Target, UPF0179 protein VNG_1401C from Halobacterium salinarum: MPITLLGPRLADPGTEFVYHGPADDCEGCPYRQQCLNLTEGVRYEVTDVREGGQVLDCAVHDEGAVAVDVEPTTIPATVPSKGAYAGSKGKLAGPCPHTECPSHEFCEPAGASFDTEYQIAEIDGEPPHDHCALDRDLTLVEFAPAER

Starting nanobody, numbered sequentially along its chain: QVQLQESGGGLVQPGGSLRLSCAASGFTGSLIYESWVRQAPGEGREWVSSIIPRRGITYYADSVKGRFTIARDNVKNTLYLLMDSLKSDDTAVYYCARYGRAHSKYKSWGQGTQVTVSS

Every structure and outcome here reflects a computed prediction rather than a laboratory measurement.

## Design 1

Q: Ile52Thr: keep or toss, on predicted binding?

A: Toss; predicted binding worsens. In CDR2, Ile52 rests against target Glu105 and Phe106, a spot that probably suits a nonpolar side chain. With threonine, no reliable complex emerges. The starting nanobody remains the template, the best design so far.

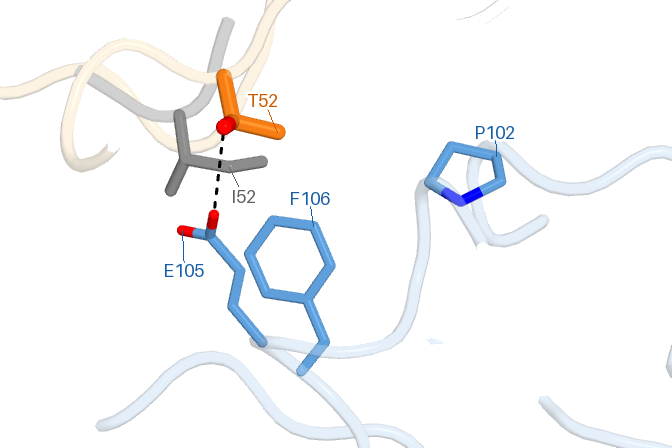
Ile52Thr, with the old side chain gray, the new one orange, and target Pro102, Glu105 and Phe106 blue. The close-ups each come from a single predicted structure, whose polar contacts are dashed; a bond that most other predictions lack is treated as absent in the text.

## Design 2

Q: Is Arg101Tyr predicted to make the binder stickier?

A: No, it is predicted to be far less sticky. Arg101 in CDR3 forms salt bridges with target Glu16 and Glu142 and hydrogen bonds with Thr73 and Thr74. Tyrosine lacks the positive charge, which may explain why the binder's placement becomes uncertain.

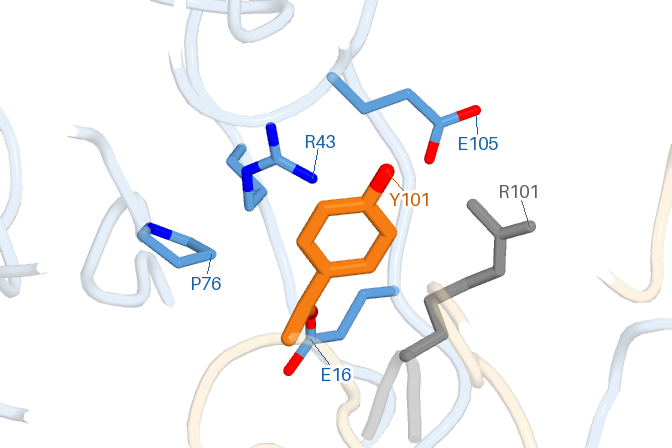
Arg101Tyr near target Glu16, Arg43, Pro76 and Glu105, with the old binder overlaid on the new pose.

## Design 3

Q: How does Tyr59Trp fare against the template in the predictions?

A: It fares far worse. Tyr59 in CDR2 lies against the target's Glu100, Cys101 and Pro102 loop. Tryptophan may be too bulky there, though it yields no trustworthy structure to check.

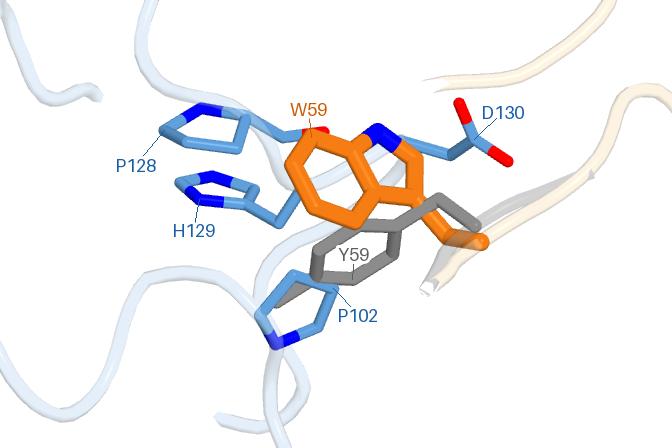
Tyr59Trp near target Pro102, Pro128, His129 and Asp130, old binder overlaid.

## Design 4

Q: Is His103Gly a predicted stronger binder, a weaker binder, or no change?

A: A stronger binder, as modelled. His103 in CDR3 only grazes target Glu122, whereas glycine hydrogen-bonds to it through the backbone, perhaps thanks to added flexibility. Binder Arg54 also gains a salt bridge with target Glu45. This becomes the template.

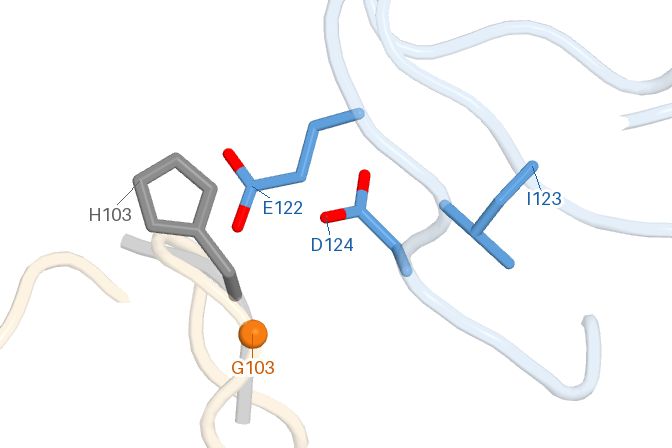
His103Gly beside target Glu122, Ile123 and Asp124.

## Design 5

Q: Is predicted binding enhanced by Tyr33Gly?

A: No, it is greatly diminished. Tyr33 in CDR1 nestles against target Phe106, Pro127, Pro128 and Leu140 and hydrogen-bonds to the Glu126 backbone. Glycine presumably leaves this nonpolar patch uncovered, and no dependable pose is found.

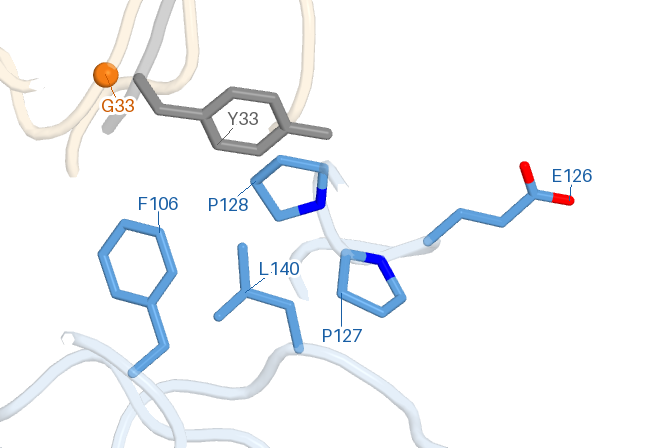
Tyr33Gly among target Phe106, Glu126, Pro127, Pro128 and Leu140.

## Design 6

Q: Does Ile52Thr+Gly103His+Lys105Arg make modelled binding less effective?

A: Yes, far less effective. The design repeats the unfavorable threonine in CDR2, removes the CDR3 glycine bonded to target Glu122, and replaces a CDR3 lysine that skims target Asp124 and Gly125. The complex is uncertain, and the arginine's own effect cannot be separated out.

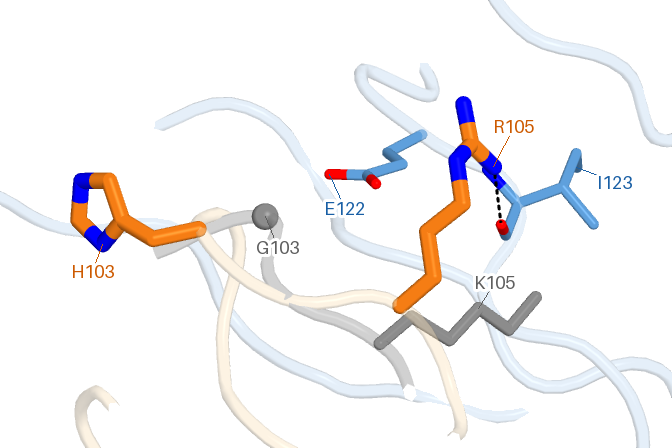
Gly103His and Lys105Arg near target Glu122 and Ile123, old binder overlaid.

## Design 7

Q: Arg101Tyr, now alongside binder Gly103: keep or toss?

A: Toss; predicted binding worsens sharply. In this template, Arg101 still pairs with target Glu16 and Glu142 and also leans on Pro76. Tyrosine again leaves the pose unresolved, suggesting that the altered CDR3 still depends on arginine.

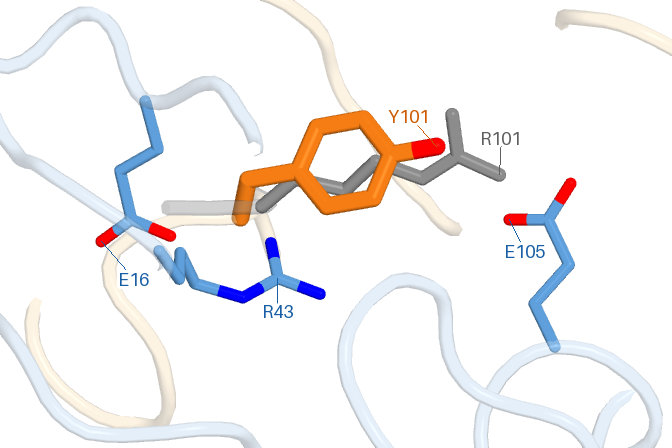
Arg101Tyr near target Glu16, Arg43 and Glu105, old binder overlaid.

## Design 8

Q: Is Lys105Gly expected to make the binder stickier?

A: Yes, it is expected to be stickier. Lys105 in CDR3 only brushes target Asp124 and Gly125, and glycine stays in faint contact with Asp124. Elsewhere, binder Ile32 and Arg101 lose their packing against target Pro76, so the contacts do not explain the gain. The template now carries His103Gly+Lys105Gly.

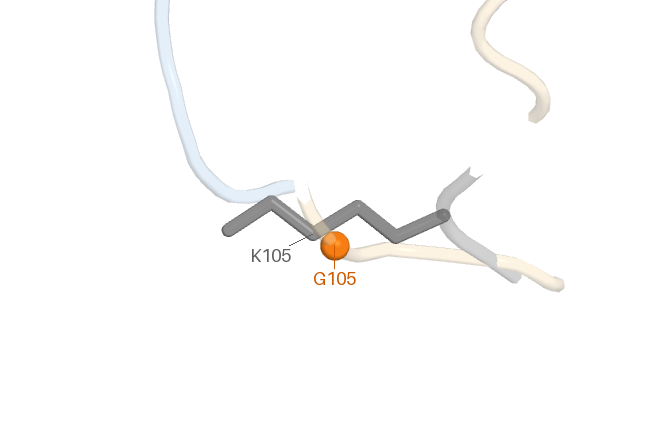
Lys105Gly, old binder overlaid, with no target residue close enough to draw.

## Design 9

Q: How does Gly29Ser compare with the template in predicted binding?

A: It fares about equally. Neither residue at this CDR1 position touches the target consistently, which probably explains the tolerance, although some contacts shift elsewhere. The template keeps Gly29.

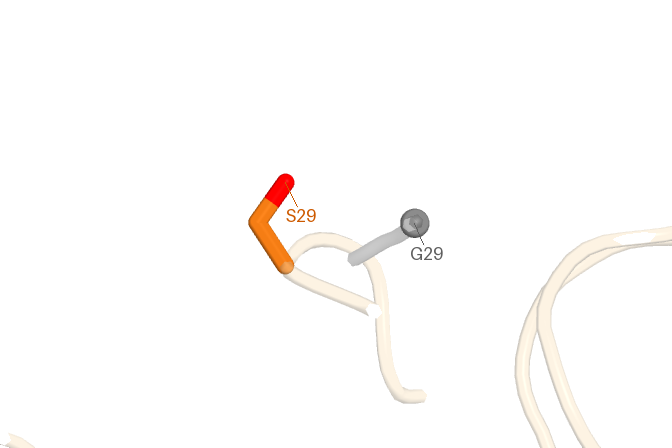
Gly29Ser, old binder overlaid, with no target residue near enough to show.

## Design 10

Q: Which prediction fits Arg101Gln: stronger binder, weaker binder, or no change?

A: A much weaker binder is predicted. Glutamine can form hydrogen bonds but cannot replace this CDR3 arginine's salt bridges to target Glu16 and Glu142, and no convincing complex results. Together with the tyrosine designs, this points to a need for positive charge, and perhaps for arginine's reach.

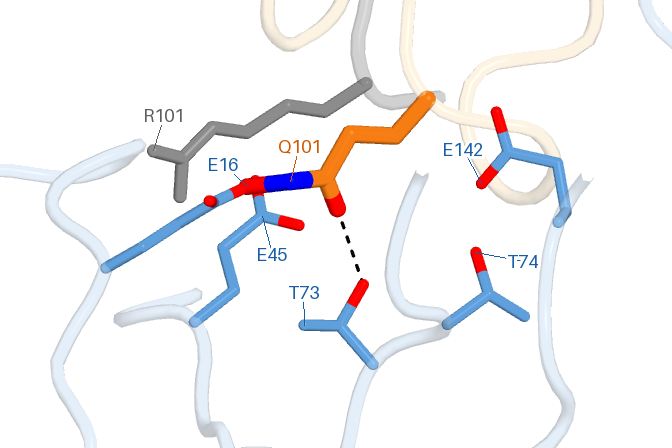
Arg101Gln near target Glu16, Glu45, Thr73, Thr74 and Glu142, old binder overlaid.

## Design 11

Q: Does Arg55Tyr enhance computed binding?

A: No, it diminishes it greatly. Arg55 in CDR2 forms a salt bridge with target Glu105, touches Glu16 and hydrogen-bonds to its backbone. These attractions seem to outweigh repulsion from nearby target Arg43. With neutral tyrosine, the binder cannot be placed reliably.

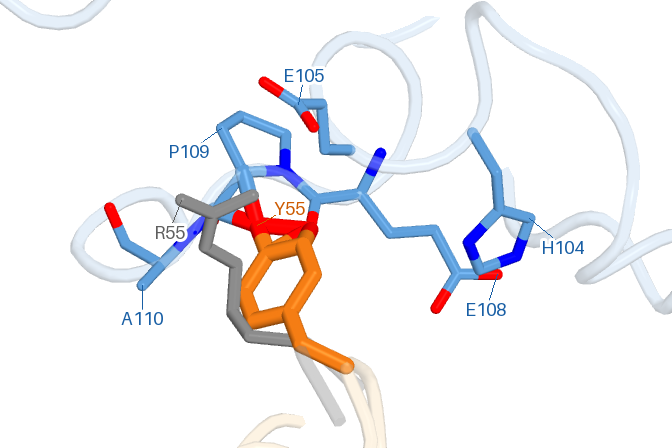
Arg55Tyr near target His104, Glu105 and Glu108, old binder overlaid.

## Design 12

Q: Does Arg54His+Arg101Tyr+Ala102Arg leave the binder less effective in the predictions?

A: Yes, far less effective. Arg54 in CDR2 pairs with target Glu16 and Glu45, while in CDR3 Arg101 pairs with Glu16 and Glu142 and Ala102 hardly reaches Glu122. No credible pose remains. An arginine next door does not rescue Arg101Tyr here, though Arg54His may add its own cost.

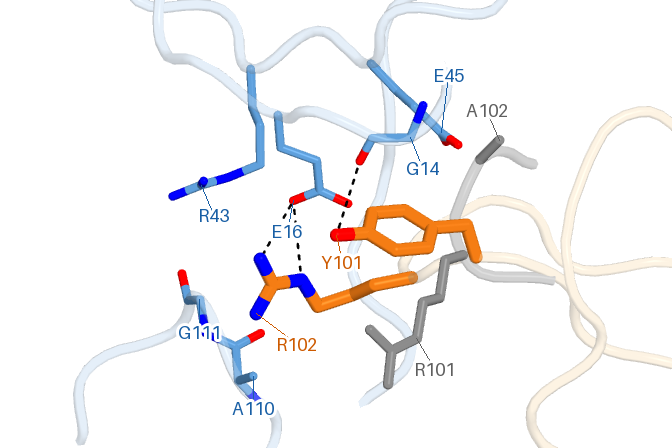
Arg101Tyr and Ala102Arg near target Glu16, Arg43 and Glu45, old binder overlaid.

## Design 13

Q: Tyr33Ser: keep or toss?

A: Toss; modelled binding worsens. Serine at this CDR1 position still touches target Phe106 but loses the packing against Pro127, Pro128 and Leu140 and the hydrogen bonds to the Glu126 and Pro127 backbone. Like glycine, it appears too small to span the patch.

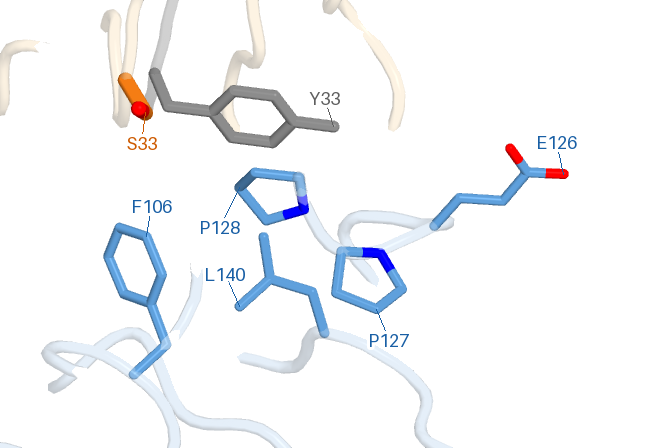
Tyr33Ser among target Phe106, Glu126, Pro127, Pro128 and Leu140.

## Design 14

Q: Is Ile32Leu+Ser104Gly+Tyr106Arg predicted to be stickier toward the target?

A: No, the prediction is less sticky. Ile32 in CDR1 fits against target Phe106, Asp124 and Leu140, whereas leucine meets Pro76 and Asp124. In CDR3, the new Gly104 and Arg106 gain only glancing contact with target Asp124 and Glu126, respectively. Lost nonpolar packing is a plausible cause, but no mutation is tested alone.

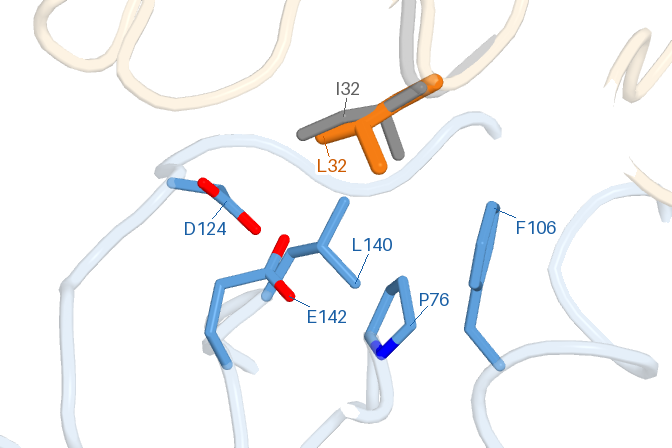
Ile32Leu among target Pro76, Phe106, Asp124, Leu140 and Glu142.

## Design 15

Q: How does Ile52Val+Ile57Ser+Tyr99Leu fare against the template in predicted binding?

A: It fares better. In CDR2, Val52 preserves the packing against target Glu105 and Phe106, and Ser57 trades packing against Glu105 for a hydrogen bond. In CDR3, Leu99 settles against target Asp124, whereas tyrosine only grazes Glu126. Binder Tyr59 gains a hydrogen bond to target Glu105, while binder Tyr33 loses contact with Phe106. No single mutation can take the credit, and all three enter the template.

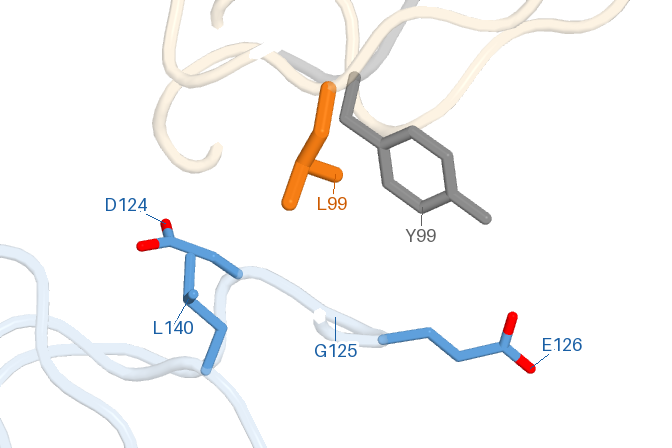
Tyr99Leu beside target Asp124, Gly125, Glu126 and Leu140.

## What the target wants

The best design overall carries Ile52Val+Ile57Ser+Tyr99Leu+His103Gly+Lys105Gly: QVQLQESGGGLVQPGGSLRLSCAASGFTGSLIYESWVRQAPGEGREWVSSIVPRRGSTYYADSVKGRFTIARDNVKNTLYLLMDSLKSDDTAVYYCARLGRAGSGYKSWGQGTQVTVSS

It is predicted to bind far better than the starting nanobody, with moderate confidence in its interface.

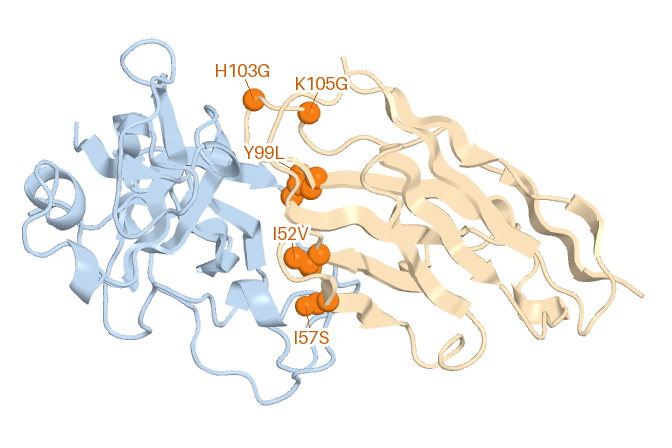
The final complex, with the target pale blue, the binder pale orange, and side chains that differ from the start as orange spheres.

The predictions favor well-placed positive charge against this acidic surface, especially binder Arg101 at target Glu142 and binder Arg55 at target Glu105. Binder Arg54 and Lys107 also form salt bridges, though neither is tested alone.

They also favor closely fitted packing: binder Tyr33 on target Pro127 and Pro128, binder Tyr59 along the target loop from Glu100 to Pro102, and isoleucine or valine at binder position 52 against target Phe106. Binder Ile32 is probably worth keeping too. In CDR3, glycine is preferred at 103 and 105, while binder Ser57 and Leu99 have support only in combination.

The changes to avoid, by these predictions, are neutral replacements at binder positions 55 and 101, small residues at 33, tryptophan at 59 and polar threonine at 52.